The nanobody studied here covers a mixed surface on the UPF0102 protein DRI71_00315 from Bacteroidota. The site comprises a helix that displays glutamates beside hydrophobic side chains, the loop that follows it, neighbouring strand residues and the C-terminal tail.

Target sequence: MINRKRIGDRGEDNAVNFLLANGYEVLQRNFRFGRGEVDIIAQKSEILVFIEVKTRKNTNYGYPETFLSEPQQERIHLAAEEYVIQNKWQGNIRFDIISILWDADTSNFEHFEDAF

Starting nanobody sequence: QVQLVETGGGLVQPGGSLRLSCTASGFTYPILRMTWYRQAPGKQRELVAVIYFHRGRTNYTDSVRGRFTISRDNTKNMVYLQMNSLKPEDTAVYYCNVYRDDSWGQGTQVTVSS

A model of the two together, with the target as the first chain:
Amino acid sequence: MINRKRIGDRGEDNAVNFLLANGYEVLQRNFRFGRGEVDIIAQKSEILVFIEVKTRKNTNYGYPETFLSEPQQERIHLAAEEYVIQNKWQGNIRFDIISILWDADTSNFEHFEDAF
Amino acid sequence: QVQLVETGGGLVQPGGSLRLSCTASGFTYPILRMTWYRQAPGKQRELVAVIYFHRGRTNYTDSVRGRFTISRDNTKNMVYLQMNSLKPEDTAVYYCNVYRDDSWGQGTQVTVSS
């Protein structure tokens, strides 16, 4: 039996493994500050990447921004601003979405770089 | 230290236009977005418009959508608010902001009155 919390945790863990396999260093997970929150903060080369993970049950091949509402994007931007200041980051940044099509025994990953 | 300077306010008749400017300086980190807020006497400060520097997305509060346009000039580190079809209810002090509400400028007064 799979409950909703375990499905969410498995999705995020799978996204981390996908990132590591693709040459990213995962710096932090579930970063929060005030109203700001972001699922994964990672780095590849000299780019700091703020990543939101979306688990979906149906195919949706529209623009990646349709996965995130404006309030969700705002929260991620707030988290990114705080992280950049706290860590004195001076380099480039990027905002990505990892979409996981979740079905009992299978998962398909789509990594939308520079999605929002 | 980040400093925010708002200019361009004034007295204008209903239906008129004004263009506000925001200059921000003193950054020690990348600016990811800029917002315009306004505050009428006796009211809470409210969001008016936002521009996200990464991809240039904009958003507006419903009462100004279609009348106001936020934009930026990357070469001068400036953000603008073009205000058209002004109404008396747009009367307020206008502020720009780049991060947290503890970094505010003096604001610029906009008064819409016949």
């Amino acid at each position: 039996m799979i409950n909703r919390k375990r499905i969410g945790d498995r999705g995020e863990d799978n996204a981390v493994n996908f990132l590591l396999a693709n040459g990213y260093e995962v710096l932090q997970r579930n970063f929060r500050f005030g109203r700001g929150e972001v699922d994964i903060i990672a780095q590849k080369s000299e780019i700091l990447v703020f990543i939101e993970v979306k688990t979906r049950k149906n195919t949706n091949y529209g623009y990646p921004e349709t996965f995130l509402s404006e309030p969700q994007q705002e929260r991620i931007h707030l988290a990114a601003e705080e992280y950049v200041i706290q860590n004195k980051w001076q380099g480039n940044i990027r905002f990505d979405i990892i979409s996981i099509l979740w079905d009992a025994d299978t998962s398909n990953f789509e990594h939308f770089e520079d999605a929002f | 230290q980040v400093q925010l300077v708002e200019t361009g306010g004034g007295l204008v008749q209903p239906g008129g236009s004004l263009r506000l400017s925001c200059t921000a300086s003193g950054f020690t980190y990348p600016i990811l977005r800029m917002t315009w807020y306004r505050q009428a006497p006796g009211k809470q400060r409210e969001l008016v418009a936002v521009i996200y520097f990464h991809r240039g997305r904009t958003n507006y509060t419903d009462s100004v959508r279609g009348r106001f346009t936020i934009s930026r000039d990357n070469t001068k580190n400036m953000v603008y608010l073009q205000m058209n079809s002004l109404k008396p209810e747009d009367t307020a002090v206008y502020y720009c902001n780049v991060y947290r509400d503890d970094s505010w400028g003096q604001g610029t007064q906009v008064t819409v009155s016949s």

Numbering is sequential along each chain and follows no antibody scheme. Initially, binder R33, Y52, Y99 and R100 engage the target's helical glutamates E74, E81 and E82. Binder Y29, P30 and L32 cover target I85, V84 and I93, while binder H54 and R55 reach the tail.

Every effect on binding described here is computed rather than measured, as is every structure. A script chooses the mutations and applies them to the best design so far. Mutated residues always belong to the binder, and their contact partners to the target.

## Variant 1: Y52T

Y52T shortens a CDR2 tyrosine that hydrogen-bonds to target E74 and rests against H77. Its predicted effect is to reduce binding relative to the starting design. No reliable binding geometry emerges, but threonine is probably too short to span the same gap.

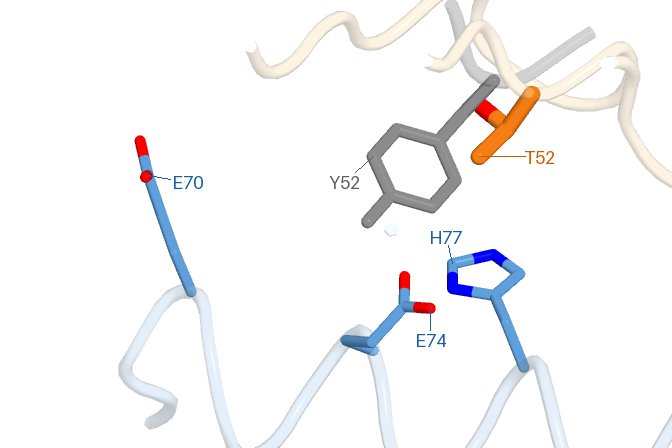
Y52T is shown with the old side chain in gray, the new one in orange and target E70, E74 and H77 in blue. Dashes in these pictures mark polar contacts in a single prediction; some don't hold up in repeat predictions, and the text doesn't count them.

## Variant 2: Y52S/V98I

Y52S/V98I replaces the same tyrosine with serine and enlarges a CDR3 valine that grazes target E81. Against the starting design, predicted binding is weaker. The complex cannot be placed with confidence. Loss of the aromatic ring may again be responsible, although the effect of V98I is not separable.

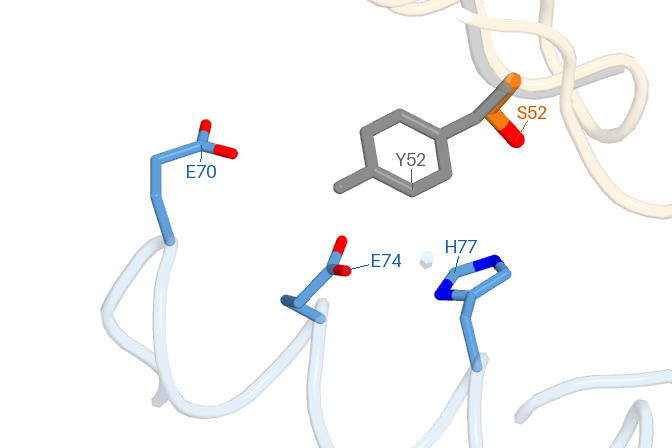
Y52S is overlaid on the earlier design's pose, near target E70, E74 and H77.

## Variant 3: Y29P/Y99K

Y29P/Y99K removes two tyrosines that lie against target I85; binder Y99 also contacts E81 and hydrogen-bonds to E82. This binder is predicted to hold more loosely than the starting design. Its contacts are uncertain, but neither proline nor lysine offers a broad aromatic face, which may leave the helix less well covered.

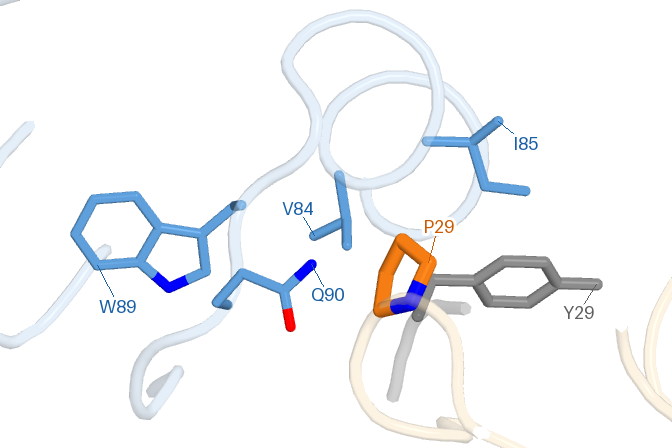
Y29P is shown beside target V84, I85, W89 and Q90.

## Variant 4: L32N/Y52E

L32N/Y52E alters a CDR1 leucine nestled among target A80, E81 and I93, along with the tyrosine that meets E74 and H77. With these swapped in, the nanobody ends up a weaker predicted binder than the starting design. No dependable pose results. Asparagine may suit the hydrophobic patch poorly, and glutamate may be repelled by the acidic helix.

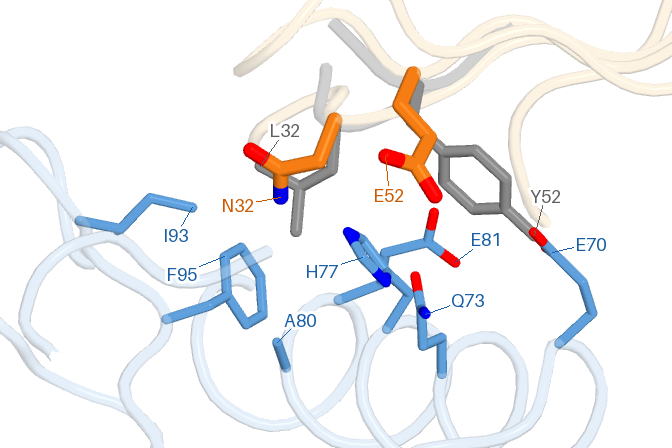
L32N/Y52E is overlaid on the earlier pose, with target residues including H77, A80, E81 and I93.

## Variant 5: R33I/Y99F

R33I/Y99F removes the arginine that forms salt bridges with target E74 and E81, and the hydroxyl that bonds to E82. Under these mutations, computed binding is worse than for the starting design. The new arrangement is unresolved. Both changes deprive glutamates of polar partners, so either could contribute.

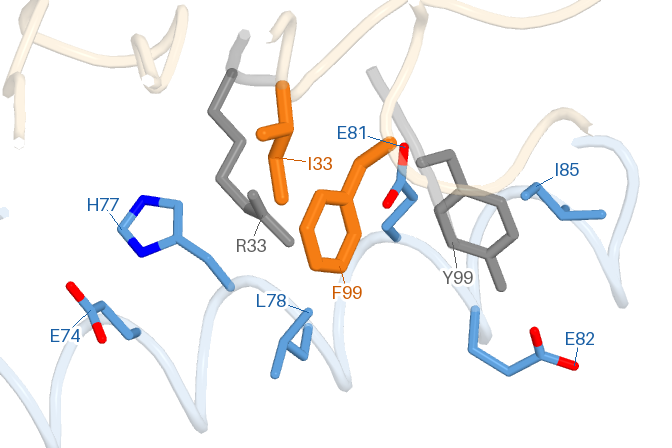
R33I/Y99F is shown with target residues including E74, E81, E82 and I85.

## Variant 6: R100E

R100E reverses the charge of a CDR3 arginine that leans on target F33 and pairs with E82. The prediction is that this binder may well engage the target less avidly than the starting design. Although no trustworthy pose is available, repulsion between the new carboxylate and target E82 is a plausible cause.

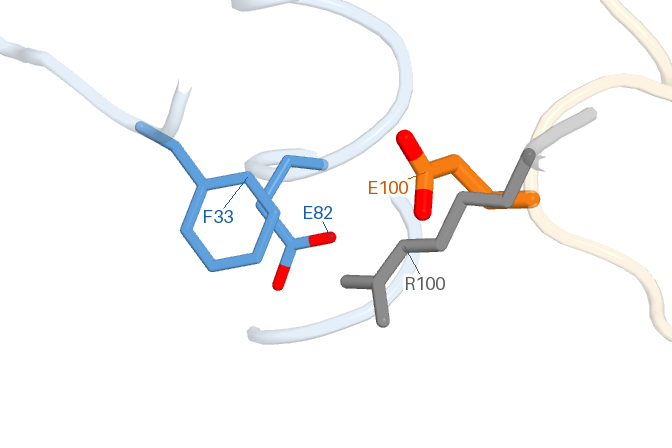
R100E is shown beside target F33 and E82.

## Variant 7: R55Y/Y99R

R55Y/Y99R changes a CDR2 arginine that contacts target E65, F116 and the D114 backbone, and the tyrosine lying over E81, E82 and I85. The modelled effect is to reduce binding relative to the starting design. The binder's placement is unclear. Any attraction between the new arginine and the helix seems insufficient to offset what the original side chains provide.

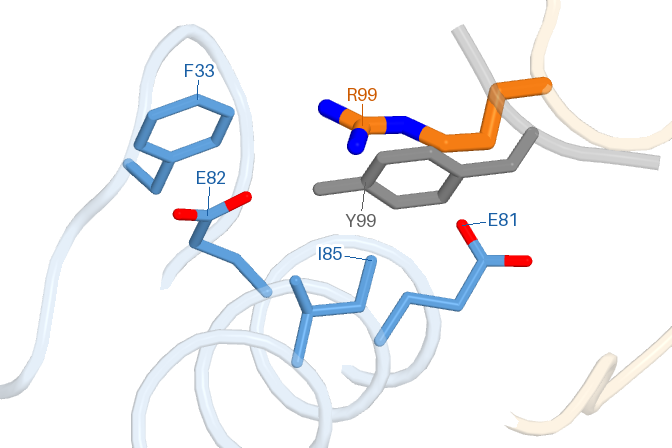
Y99R is shown with target F33, E81, E82 and I85.

## Variant 8: T28L/R57K

T28L/R57K changes a threonine with a backbone hydrogen bond to target Q90, and an arginine that only skims E65, E70, Q73 and F116. Compared with the starting design, predicted binding is about equivalent, and neither mutation is kept.

Binder L28 preserves the backbone bond, and K57 bonds to target Q73. Elsewhere, binder R33 and Y52 lose their polar links to target E74, as does Y99 to target E82. These shifts may roughly cancel, or may each matter little.

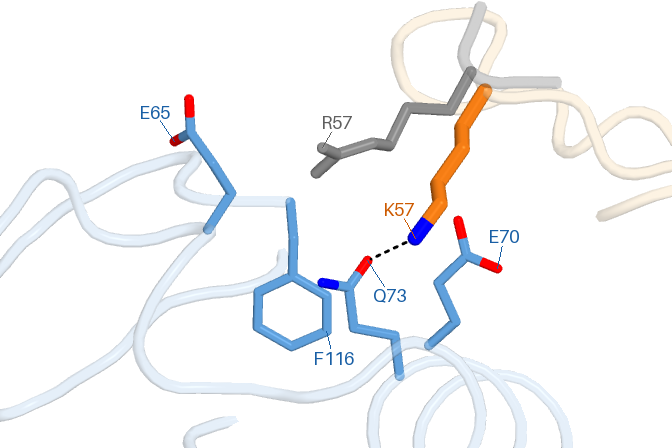
R57K is shown among target E65, E70, Q73 and F116.

## Variant 9: L32V/Y99H

L32V/Y99H shrinks the leucine touching target A80, E81 and I93 and the tyrosine touching E81, E82 and I85. The binder is expected to be on par with the starting design, which remains the best design so far.

Binder V32 meets target H77 and E81, and H99 retains contact with E81. Binder R55 gains target A115, while T28 loses its bond to target Q90. Keeping one side chain hydrophobic and the other aromatic and polar may explain the tolerance.

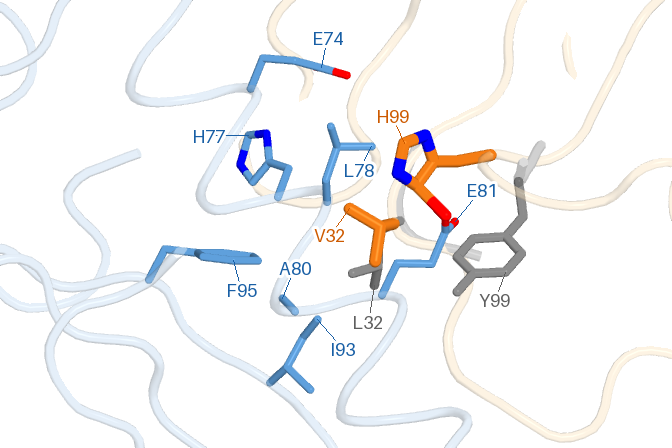
L32V/Y99H is shown with target residues including H77, A80, E81 and I93.

## Variant 10: T28P/D101S

T28P/D101S replaces the threonine whose backbone bonds to target Q90 and a CDR3 aspartate with no persistent target contact. With this pair swapped in, the nanobody becomes a stronger predicted binder than the starting design, and both mutations are carried forward.

Binder P28 only brushes target Q90, and S101 makes no lasting contact. Binder Y99 and R100 gain packing against target L78 and I85, respectively, while R33 and Y52 lose their bonds to target E74. Proline may stiffen CDR1, and removing a negative charge may ease the approach to an acidic surface, but neither effect is isolated.

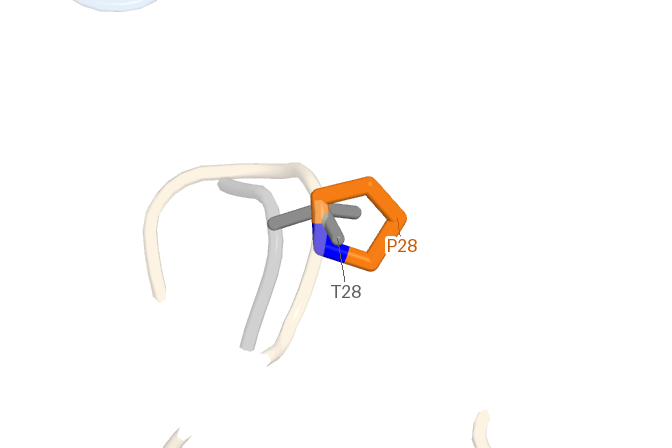
T28P is shown with no target residue near enough to be drawn.

## Variant 11: P30T/R100V

P30T/R100V replaces a proline resting on target V84 and the arginine that now contacts I85 and forms a salt bridge with E82. Under these mutations, modelled binding is better than for the best design so far, and both are retained.

Binder T30 makes a backbone-to-backbone hydrogen bond with target W89, bonds to the main chain of W89, Q90 and G91, and lies against Q90. V100 scarcely reaches target E82. Binder F27, Y29 and Y52 gain contacts with target Q90, K88 and E74, respectively. The backbone NH that proline lacks plausibly helps anchor CDR1 to the target loop, though R100V may also contribute.

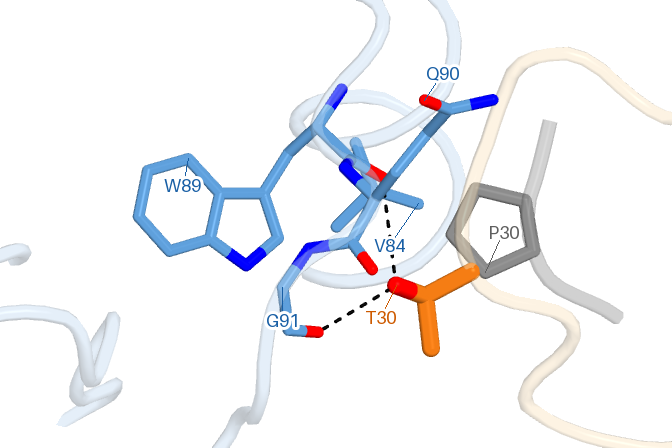
P30T is shown beside target V84, W89, Q90 and G91.

## Variant 12: L32A/Y99F

L32A/Y99F trims the leucine seated among target A80, E81, V84 and I93, and removes the hydroxyl from the tyrosine covering L78, E81 and E82. By prediction, this binder may well attach far less avidly than the best design so far. Its pose is indeterminate. Alanine could leave a hydrophobic gap, but Y99F, also present in variant 5, could share the cost.

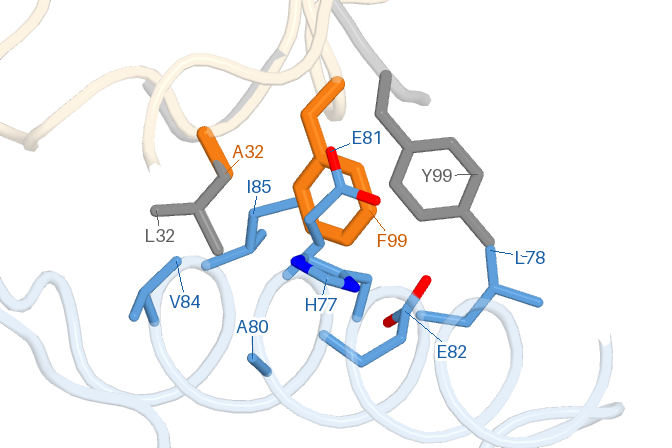
L32A/Y99F is overlaid on the earlier pose, with target residues including L78, A80, E81, E82 and V84.

## Variant 13: T30P/Y99N

T30P/Y99N restores proline where threonine bonds to target W89, Q90 and G91, and removes the ring covering L78, E81 and E82. The computed effect is to reduce binding greatly relative to the best design so far. No credible complex emerges. Proline cannot donate a backbone hydrogen bond and asparagine covers less surface, so both the loop and helix contacts may suffer.

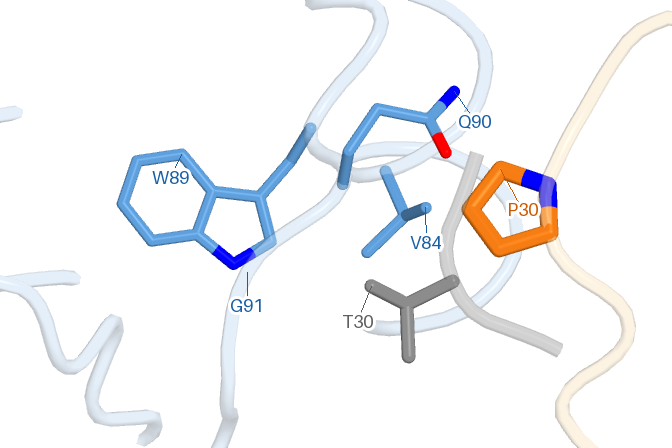
T30P is shown with target V84, W89, Q90 and G91.

## Variant 14: F27I/R57L

F27I/R57L changes a phenylalanine with a backbone bond to target Q90 and an arginine that now forms a salt bridge with E74. Against the best design so far, predicted binding is weaker. Binder I27 has no stable contact and L57 merely grazes target E70, although binder P28 takes up a backbone bond to Q90. Losing the salt bridge is a plausible cost, but F27I may also disturb CDR1.

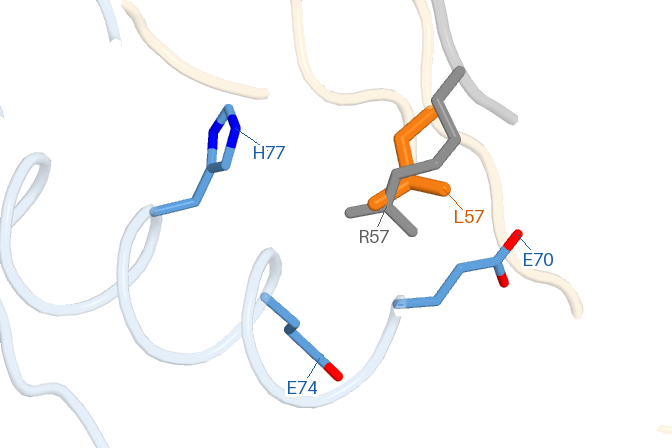
R57L is shown near target E70, E74 and H77.

## Variant 15: Y29W/H54F

Y29W/H54F enlarges the tyrosine against target I85 and K88, and replaces a histidine that touches F95 and hydrogen-bonds to D114 and the F116 backbone. The binder is predicted to be much looser than the best design so far. Its geometry is uncertain. Phenylalanine cannot reproduce histidine's side-chain hydrogen bonds, and tryptophan may crowd the end of the helix.

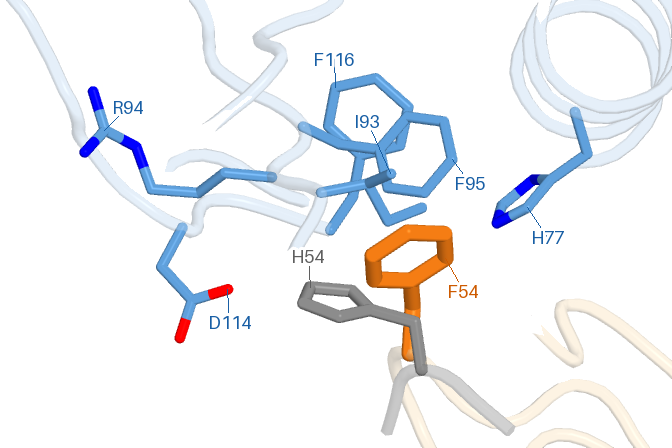
H54F is overlaid on the earlier pose, with target residues including H77, F95, D114 and F116.

## Variant 16: T30L

T30L replaces the threonine that hydrogen-bonds along target W89, Q90 and G91. With leucine swapped in, the nanobody ends up a stronger predicted binder than the best design so far, and the mutation is carried forward.

Binder L30 keeps the backbone-to-backbone bond with target W89 and fits against Q90 and I93, giving up the other loop bonds. Binder H54 gains target H77 but loses its bond to D114; binder L32 loses target A80, and Y52 its bond to target E74. Position 30 thus seems to benefit more from hydrophobic reach than from a hydroxyl, with the backbone pairing intact.

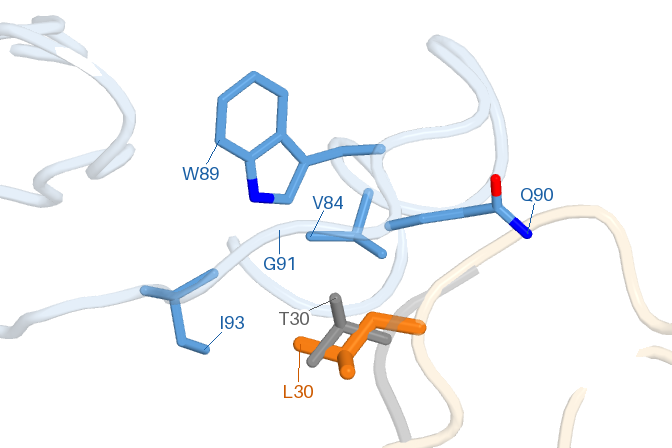
T30L is shown among target V84, W89, Q90, G91 and I93.

## Variant 17: Y29R

Y29R puts arginine in place of the ring covering target V84, I85 and K88. Under this mutation, predicted binding is far worse than for the best design so far. No pose can be assigned reliably. A flexible cation probably covers the hydrophobic pair poorly and may be repelled by target K88.

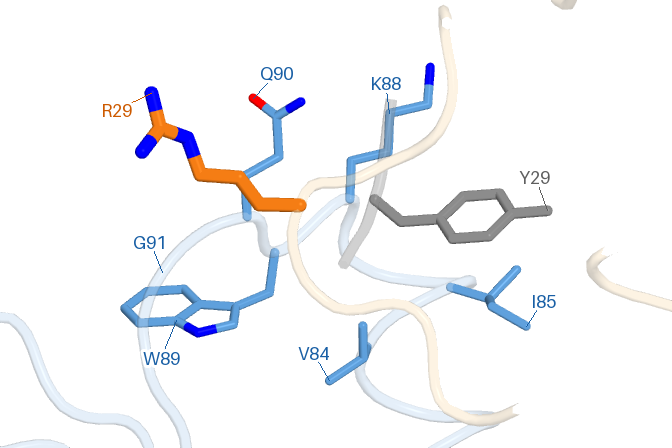
Y29R is overlaid on the earlier pose, with target residues including V84, I85 and K88.

## Variant 18: P28N

P28N replaces a proline in only glancing contact with target K88, W89 and Q90. As modelled, the binder may well engage far less avidly than the best design so far.

Binder N28 touches target K88 and makes a backbone bond to Q90, while binder L32 and Y52 regain helix contacts. However, binder F27 and L30 lose their hold on target Q90, and H54 leaves target H77. This exchange does not readily explain so large a decline, which suggests that proline acts through the shape of CDR1.

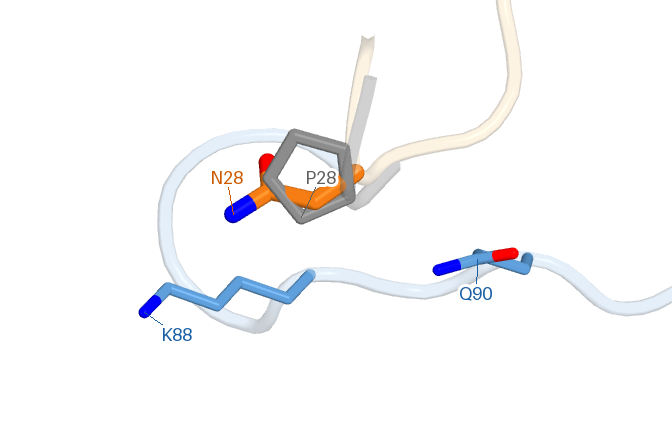
P28N is shown beside target K88 and Q90.

## Variant 19: P28M/R55Y

P28M/R55Y replaces the same proline and the arginine that pairs with target D114, rests on F116 and bonds to both backbones. The predicted effect is to reduce binding sharply relative to the best design so far.

Binder M28 makes a backbone bond to target Q90, and Y55 lies against target H77 instead of the tail. Binder H54 gains target I93 but loses its bond to F116, and L30 loses target Q90. A released tail and a less constrained CDR1 could both contribute.

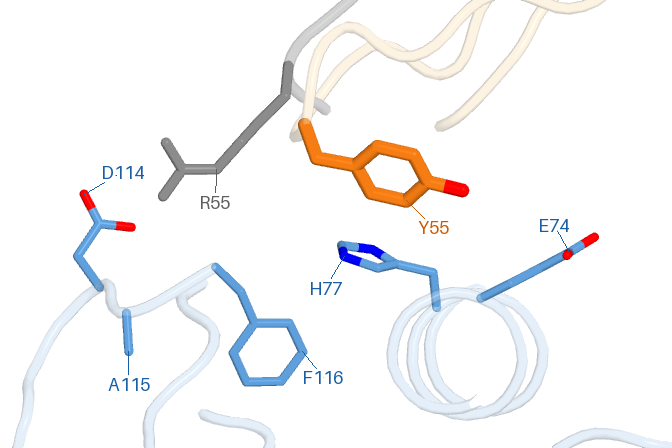
R55Y is shown with target E74, H77, D114, A115 and F116.

## What the target favors

The best design overall carries T28P/P30L/R100V/D101S. It is predicted to bind far better than the starting nanobody, with a moderately confident modelled interface.

Final sequence: QVQLVETGGGLVQPGGSLRLSCTASGFPYLILRMTWYRQAPGKQRELVAVIYFHRGRTNYTDSVRGRFTISRDNTKNMVYLQMNSLKPEDTAVYYCNVYVSDSWGQGTQVTVSS

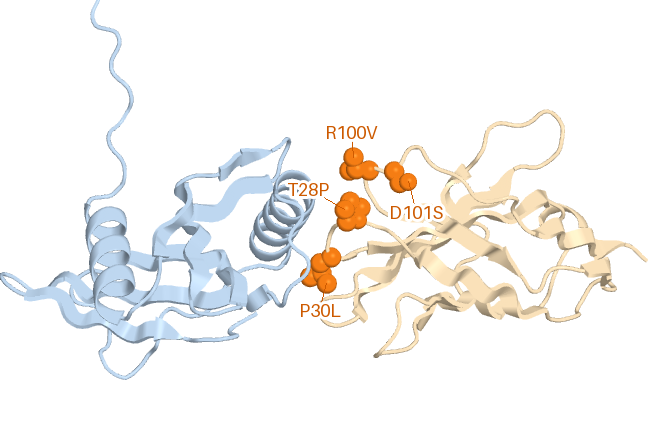
The final complex is shown with the target in pale blue, the binder in pale orange and side chains that differ from the start as orange spheres.

The predictions favor a CDR1 fitted to the end of the target helix and the following loop. Single mutations give the clearest evidence, supporting proline at binder position 28, tyrosine at 29 over target V84, I85 and K88, and leucine at 30, which pairs with the target W89 backbone while reaching I93. Binder F27 adds a backbone bond to target Q90.

Along the helix, they favor an aliphatic residue at binder position 32, a polar aromatic at 99, and arginines at 33 and 57 opposite target E81 and E74. Position 100 needs no salt bridge, and its valine finally rests on target I85. At the tail, binder H54 and R55 supply polar contacts to target F116 and, through the arginine, D114. These preferences rest mostly on paired mutations and are less certain.

The predictions disfavor asparagine at binder position 28, arginine at 29, glutamate at 100 and, at least in the starting design, a small residue at 52. Paired mutations also caution against proline at 30, a polar or very small residue at 32, and loss of the polar contacts at 54 and 55. Overall, they favor loop shape, backbone pairing and hydrophobic fit over simply adding hydrogen bonds.